Engineer: What is the target, and where does the antibody sit?

Analyst: It is a bacterial protein containing a polymerase beta nucleotidyltransferase domain. The antibody Fv is modelled against helices, strands and an acidic tail, mostly near the target's C-terminus. Every structure and binding effect here is computed, not measured.

Engineer: The target sequence is: MDKAYVVNCVRSFAEKARHTLDVRQVILFGSYAKGTATDESDIDVVVIVNSPVADWLETSAELYRISGDIDLAMQPHLVDCASDRSGFLEHIKRTGELIYDREVEDSETP

The starting antibody is: VH: EVQLVQSGAEVKKPGASVKVSCKASGFSPSLRDYHWVRQRPGQGLEWIGWIDKDDGSTMFDPKFQGKARITVDASISTAYLELSRLRSDDTAVYYCSRSSLKYWGQGTLVTVSS VL: AVVMTQTPLSLPVTLGQPASISCKSSQSFLHSVYSQYLNWFQQRPGQSPKRLIYLVSRRASGVPDRFSGSGSGTDFTLKISRVEAEDLGVYYCWQLGETSATFGQGTKLEIK

Structure prediction before any mutation:
Amino acid sequence: MDKAYVVNCVRSFAEKARHTLDVRQVILFGSYAKGTATDESDIDVVVIVNSPVADWLETSAELYRISGDIDLAMQPHLVDCASDRSGFLEHIKRTGELIYDREVEDSETP
Amino acid sequence: EVQLVQSGAEVKKPGASVKVSCKASGFSPSLRDYHWVRQRPGQGLEWIGWIDKDDGSTMFDPKFQGKARITVDASISTAYLELSRLRSDDTAVYYCSRSSLKYWGQGTLVTVSS
Amino acid sequence: AVVMTQTPLSLPVTLGQPASISCKSSQSFLHSVYSQYLNWFQQRPGQSPKRLIYLVSRRASGVPDRFSGSGSGTDFTLKISRVEAEDLGVYYCWQLGETSATFGQGTKLEIK
Repeated sequence: MDKAYVVNCVRSFAEKARHTLDVRQVILFGSYAKGTATDESDIDVVVIVNSPVADWLETSAELYRISGDIDLAMQPHLVDCASDRSGFLEHIKRTGELIYDREVEDSETP
Repeated sequence: EVQLVQSGAEVKKPGASVKVSCKASGFSPSLRDYHWVRQRPGQGLEWIGWIDKDDGSTMFDPKFQGKARITVDASISTAYLELSRLRSDDTAVYYCSRSSLKYWGQGTLVTVSS
Repeated sequence: AVVMTQTPLSLPVTLGQPASISCKSSQSFLHSVYSQYLNWFQQRPGQSPKRLIYLVSRRASGVPDRFSGSGSGTDFTLKISRVEAEDLGVYYCWQLGETSATFGQGTKLEIK
């Protein structure tokens, strides 16, 4: 898929996710962020939210419902900002492309 | 509607410490950052450091490591900058800021003179 | 430590003409989110700084469209397409890195 198309998909996803979740950041990662994607590649997206997440499975299912309405190749990964035990977020930040960050945006509305 | 109100001007002697406050009002609870920035007379902006109000983690410019401390009292929505072992070249206006430097306090003049 | 170098440090301008300010980082954050955390600020005499540009190229709310930001890696630029009297003051770039953040030295925009 075209990189510009993928970025627009992730932006649409981030906008919809913000209406239902307390999203801090949305980051595109994996092969599309690295420039190694093929037609078979997933669109890997991490969604960083504030702790605590009351129902992790239900929240993840909501993210997949949102992504499925945009593009079926999209794989959202829900991450709680307080519980990165594997260094996954550090890796994502070093290799990913930022799509949304609540801290920098002009809109402060919840 | 958002507002950052800092404490008043301070006059200190070399070797003393100072603690500047920054009261935040009108901000979303999900906004986590406080930054401190200083400006010495006739000079540019210097980033001092940052704190995450929710987990207490901090980051500092290396020049301020061990000299500056940043804390938050969540019960009164107030961040603090503490500077120790003041020197005359610490004379500056000190600003607090939030939302990746989008919102700025009015600044606090700290004067260090013998 | 990261150093942000602005050029020029003083920029005399004729009103109505374009202006361009360069900011160069001593460290590249290319291929990470940190390369995107680059802001531009305007400070008028006696005032707190005002954010003009965030995330390299996004204009802050209320900032006229004659201001634009661009760049990547270590090289970033702020442009004013037509300078107005209200644009006079000092401009700073600022980058958030992994372990610290840094302002450039500032560029004074002044009447020729």

Numbering is sequential along each chain, with binder residues marked VH or VL. What does VL Ser32Asp + VL Ala60Ser do?

Analyst: Computed binding goes down sharply relative to the parent sequence, meaning the best design so far. VL Ser32, in CDR-L1, rests against target Arg94, while VL Ala60, in CDR-L2, grazes target Asp106. An aspartate near arginine looks attractive, but the variant has no reliable pose to explain the loss.

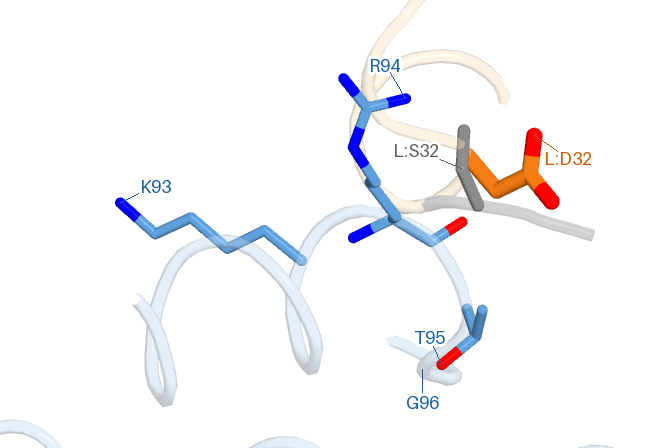
VL Ser32Asp is shown near target Lys93 to Gly96, with the old side chain gray, the new one orange and target residues blue. Only one of the repeated predictions is pictured each time, with dashes for its possible hydrogen bonds; the text goes by what most predictions agree on, which may be fewer bonds.

Engineer: What about VL His31Asp + VL Tyr54Val?

Analyst: It scores far below the parent sequence and cannot be placed with confidence. VL His31 lightly touches target Arg94, Thr95 and Gly96, and framework residue VL Tyr54 lies against target Val104 and Glu105. Valine may cover that surface poorly, though either mutation could be responsible.

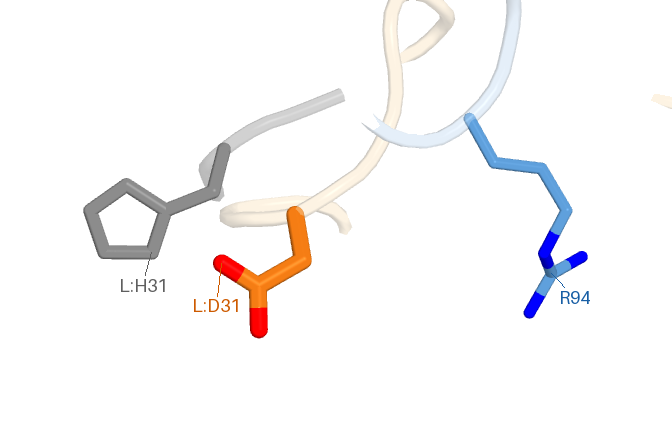
VL His31Asp is shown with target Arg94.

Engineer: And VH Tyr34Phe + VH Ser100Trp + VL Ser32His?

Analyst: Predicted binding is improved, and all three mutations carry forward. In CDR-H3, VH Trp100 covers target Glu103 as well as Val104, which serine already touched. VL His32 replaces packing against target Arg94 with backbone hydrogen bonds to Lys93 and Arg94, rests on Thr95 and bonds to the Gly96 backbone.

VL His31 also gains contact with target Glu90, while VH Lys102 loses its bond to the target's Asp106 backbone. VH residue 34, in CDR-H1, has no steady contact before or after. The larger rings plausibly fit the surface better, but their contributions cannot be separated.

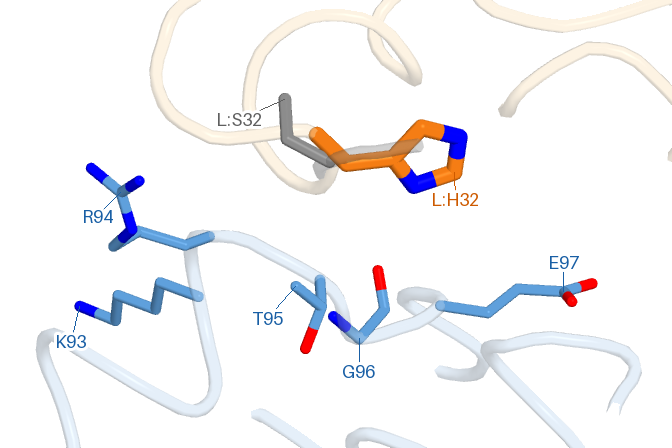
VL Ser32His is shown beside target Lys93 to Glu97.

Engineer: How does VL Leu30Arg + VL His32Ser fare?

Analyst: Predicted binding is greatly reduced. VL Ser32 keeps hydrogen bonds to the target backbone at Arg94 and Gly96, but loses the Lys93 bond and Thr95 packing. VL Arg30, like leucine, only brushes target Arg94, and VH Lys102 loses a bond to the target's Glu105 backbone. Both the lost contacts and the added positive charge may matter.

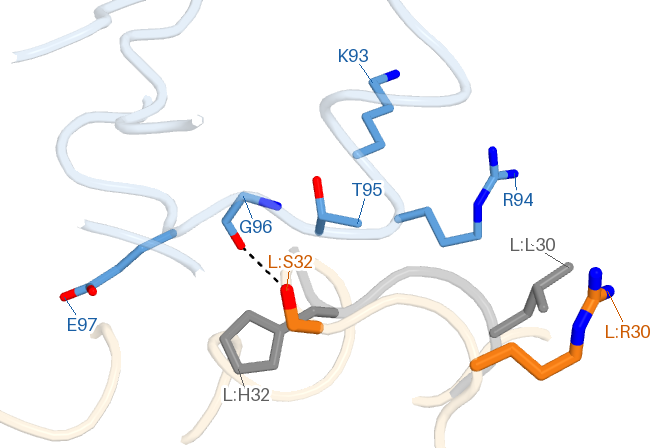
VL His32Ser + VL Leu30Arg is shown with target Lys93 to Glu97.

Engineer: What happens with VL His31Arg + VL Tyr34Arg?

Analyst: Computed binding goes down steeply, leaving no dependable pose. In the parent sequence, VL His31 hydrogen-bonds to target Glu90 and nestles against Lys93 and Arg94, while VL Tyr34 skims Lys93. Those basic target residues may repel the new arginines.

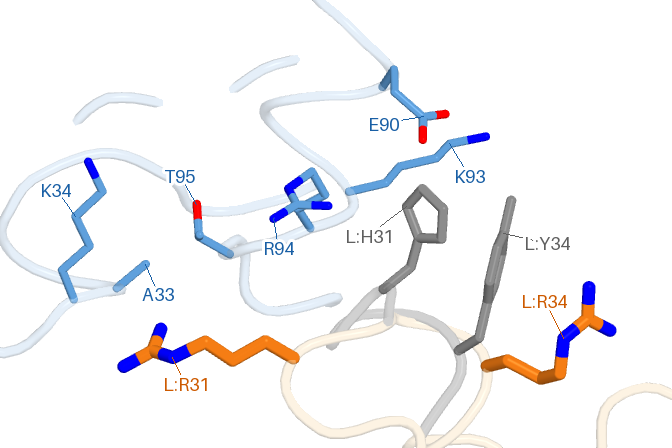
VL His31Arg + VL Tyr34Arg is overlaid on the parent's pose near target Glu90, Lys93 and Arg94.

Engineer: And VH Trp100His + VL Tyr54Leu?

Analyst: This variant scores far below the parent sequence, and its placement is uncertain. Histidine offers less surface than VH Trp100 for covering target Glu103 and Val104. Leucine lacks the hydroxyl of VL Tyr54, which hydrogen-bonds to target Glu105. Together they may loosen the same stretch.

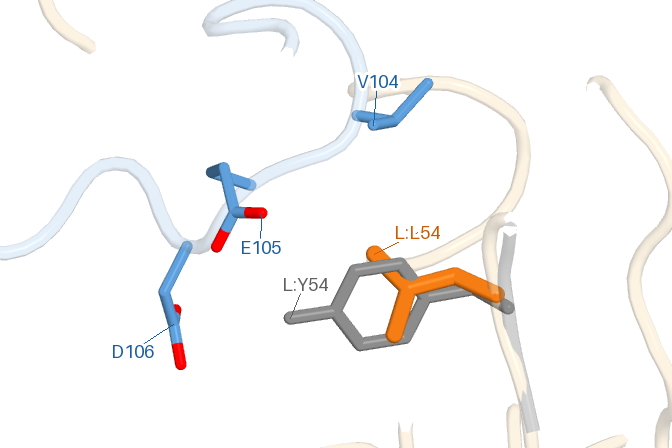
VL Tyr54Leu is shown with target Val104, Glu105 and Asp106.

Engineer: What does VL Tyr37Asn + VL Ala60Arg give?

Analyst: Predicted binding is much reduced. VL Tyr37, in CDR-L1, hydrogen-bonds to target Gln25 and Asp101 and presses against Leu98 and Val104, whereas VL Ala60 hardly reaches target Asp106. Asparagine is probably too small to do everything the tyrosine does, although no trustworthy pose confirms this.

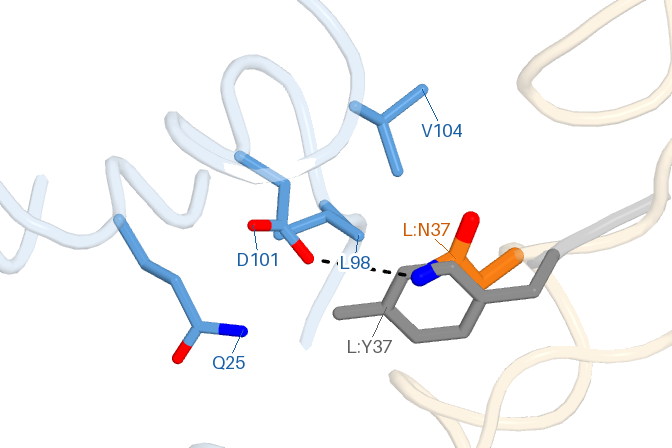
VL Tyr37Asn is shown among target Gln25, Leu98, Asp101 and Val104.

Engineer: How about VL Tyr54Leu + VL Ser61Met?

Analyst: Computed binding goes down a long way. VL Leu54 still touches target Val104 but exchanges its Glu105 contacts for packing against Glu108. The backbone bond from VL residue 61, in CDR-L2, moves from target Asp106 to Glu108. VH Lys102 and VL Arg51 also lose bonds to the target backbone, suggesting that the tail shifts to a less favorable position.

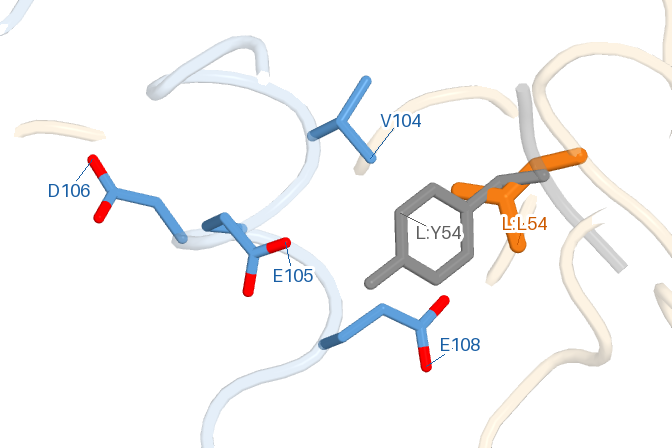
VL Tyr54Leu is shown beside target Val104, Glu105, Asp106 and Glu108.

Engineer: And VL Leu30Tyr + VL Tyr37Ile?

Analyst: It scores far below the parent sequence, with no convincing pose. VL Leu30 has only marginal contact with target Arg94. Isoleucine is hydrophobic but cannot reproduce the hydrogen bonds from VL Tyr37 to target Gln25 and Asp101, which seems the likelier cost.

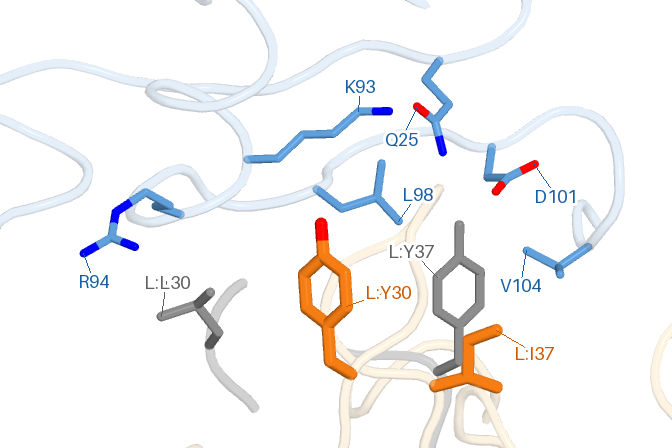
VL Tyr37Ile + VL Leu30Tyr is overlaid on the parent's pose near target Gln25, Arg94, Leu98 and Asp101.

Engineer: What comes of VL Tyr54Lys + VL Arg58Glu?

Analyst: Predicted binding is sharply reduced, and the complex is not confidently modelled. VL Arg58, in CDR-L2, sits near the like charge of target Arg11, but also forms a salt bridge with Glu105 and bonds to the Ile99 backbone. Glutamate could repel target Glu105, while lysine removes the VL Tyr54 ring that lies against it.

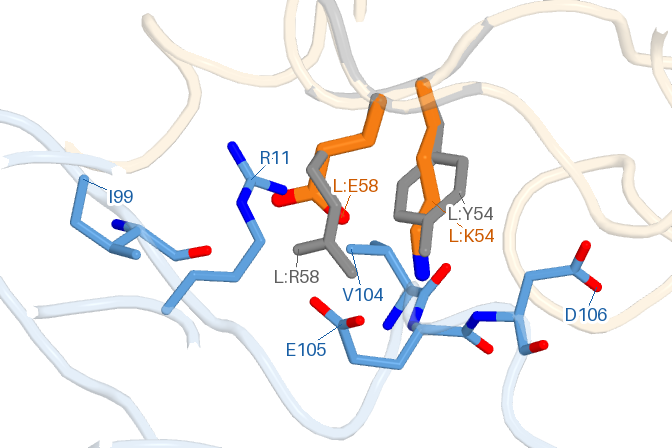
VL Arg58Glu + VL Tyr54Lys is overlaid on the parent's pose near target Arg11, Ile99, Val104 and Glu105.

Engineer: What about VH Trp100Leu + VH Lys102Met?

Analyst: Computed binding goes down heavily. VH Leu100 touches target Val104 but no longer Glu103. VH Met102 stays against target Asp106 without lysine's bond to the Glu105 backbone. VH Tyr103 gains a bond to the target's Ser107 backbone, but VL Arg51 loses its salt bridge with target Asp106. Less surface and less positive charge probably suit this acidic stretch poorly.

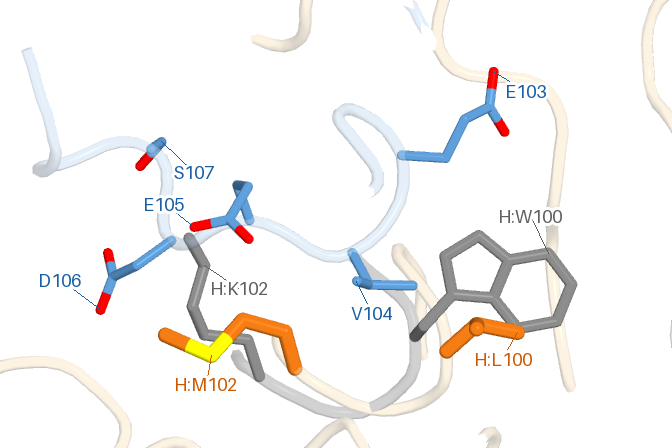
VH Lys102Met + VH Trp100Leu is shown with target Glu103 to Ser107.

Engineer: How does VH Ser99Arg + VL Ser61Gly fare?

Analyst: It scores above the parent sequence, so both mutations are kept. Where serine only grazes target Glu103, VH Arg99 reaches from CDR-H3 to hydrogen-bond with the target backbone at Arg102 and Thr109 and lie against Glu108. VL Gly61 gives up packing against target Asp106 but retains its backbone bond.

VH Val2 and VH Phe27 now meet target Pro110, and VH Lys102 switches its bond from the target's Glu105 backbone to that of Asp106. A long, positive hydrogen-bond donor may help organize the acidic tail, though glycine could contribute too.

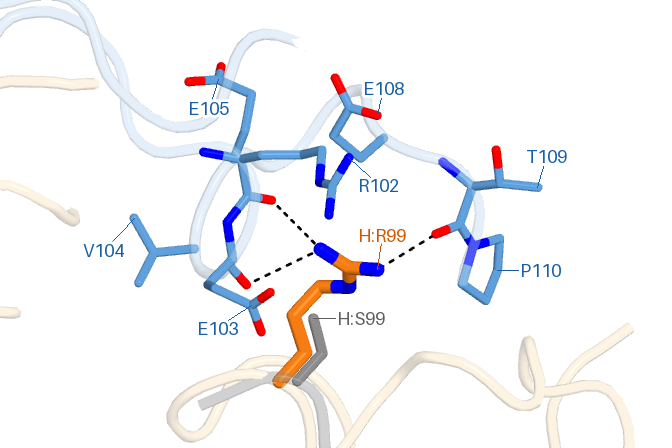
VH Ser99Arg is shown with target Arg102, Glu103, Glu108, Thr109 and Pro110.

Engineer: And VL Leu30Lys + VL Tyr54Arg?

Analyst: Predicted binding is greatly reduced, with no reliable pose. VL Tyr54 by now lies along target Val104 to Asp106, hydrogen-bonding to Glu105 and the Asp106 backbone. Arginine complements their charge but may not match the ring's fit. VL Lys30 also adds positive charge where leucine skims target Arg94.

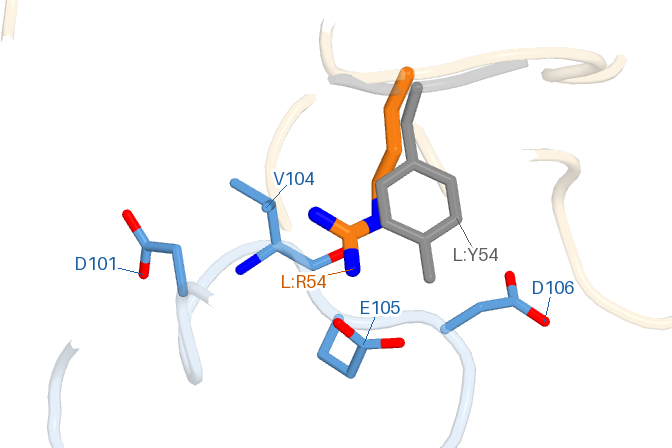
VL Tyr54Arg is overlaid on the parent's pose near target Asp101, Val104, Glu105 and Asp106.

Engineer: What happens with VL Tyr34Glu + VL Arg58Lys?

Analyst: Computed binding goes up, and this becomes the parent sequence. VL Lys58 preserves the salt bridge with target Glu105 and the bond to the Ile99 backbone, but no longer crowds target Arg11, which gains a hydrogen bond with VL Ser57. Relief of repulsion is a plausible reason. VL Glu34 loses tyrosine's faint touch on target Lys93 and has no steady contact, but its charge might still help.

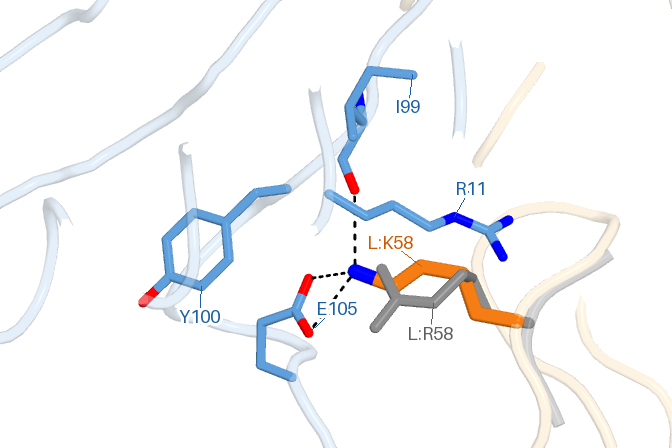
VL Arg58Lys is shown with target Arg11, Ile99, Tyr100 and Glu105.

Engineer: What does VL His32Gln + VL Tyr54Trp do?

Analyst: The variant scores far below the parent sequence and cannot be positioned confidently. Glutamine may not fit along target Lys93 to Gly96 as VL His32 does. Tryptophan is aromatic but bulkier than VL Tyr54 and has no hydroxyl, so it may disturb the bonds to target Glu105 and Asp106.

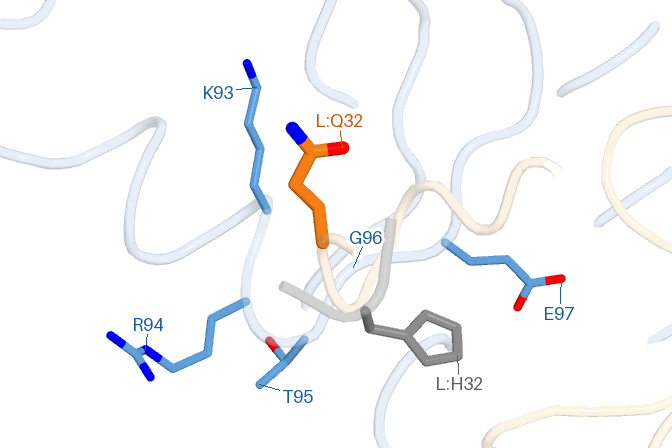
VL His32Gln is overlaid on the parent's pose beside target Lys93 to Glu97.

Engineer: And VL Tyr37Asn + VL Leu55Ile?

Analyst: Predicted binding is strongly reduced. VL Asn37 still touches target Leu98 and Val104 and bonds to Asp101, but loses the Gln25 bond and Asp101 packing. VL Ile55, in CDR-L2, adds target Tyr100 and Asp101 to leucine's contacts with Leu98 and Val104.

Elsewhere, VH Trp100 gains a hydrogen bond to target Glu103, and VL Glu98 a salt bridge with target Lys93. However, VH Trp100, VH Lys102 and VL Leu30 lose packing against target Val104, Asp106 and Arg94, respectively. These mixed changes do not clearly explain so large a drop.

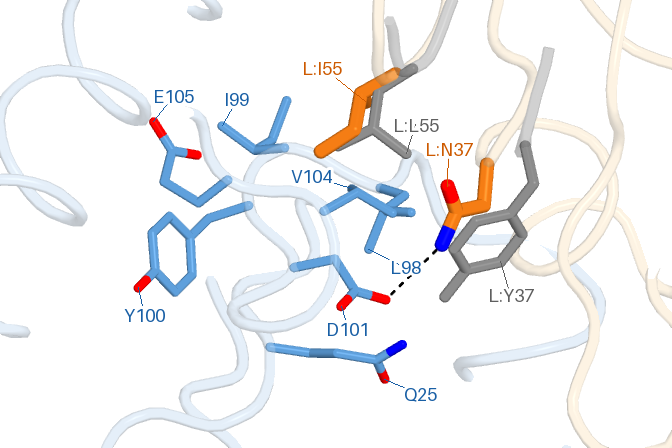
VL Leu55Ile + VL Tyr37Asn is shown among target Gln25, Leu98, Tyr100, Asp101 and Val104.

Engineer: Which design is best overall?

Analyst: It carries VH Tyr34Phe + VH Ser99Arg + VH Ser100Trp + VL Ser32His + VL Tyr34Glu + VL Arg58Lys + VL Ser61Gly. It scores far above the start, with a confidently predicted interface.

Its sequence is: VH: EVQLVQSGAEVKKPGASVKVSCKASGFSPSLRDFHWVRQRPGQGLEWIGWIDKDDGSTMFDPKFQGKARITVDASISTAYLELSRLRSDDTAVYYCSRRWLKYWGQGTLVTVSS VL: AVVMTQTPLSLPVTLGQPASISCKSSQSFLHHVESQYLNWFQQRPGQSPKRLIYLVSKRAGGVPDRFSGSGSGTDFTLKISRVEAEDLGVYYCWQLGETSATFGQGTKLEIK

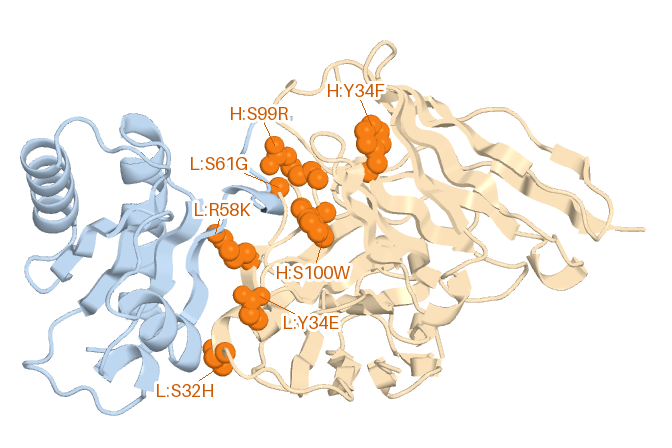
The whole complex is shown with the target pale blue, the binder pale orange and side chains that differ from the start as orange spheres.

Engineer: So what does this target want from a binder?

Analyst: Along target Glu90 to Leu98, the predictions favor histidines at VL 31 and 32, with VL His32 and VL Val33 bonding to the target backbone. Around target Leu98 and Val104, they favor hydrophobic cover from VH Trp100 and VL Leu55, and tyrosines at VL 37 and 54 that both pack and hydrogen-bond.

For the acidic tail, they favor long, positive side chains at VH 99, VH 102, VL 51 and VL 58, where lysine appears to reach target Glu105 without crowding Arg11. Glycine suffices at VL 61, while VH Val2, Phe27 and Tyr103 cover target Pro110.

The predictions argue against replacing VL Tyr37 or VL Tyr54, shrinking VH Trp100, removing positive charge near the tail, or adding it beside target Lys93 and Arg94. Because every variant combines mutations, each preference at a single position remains an inference.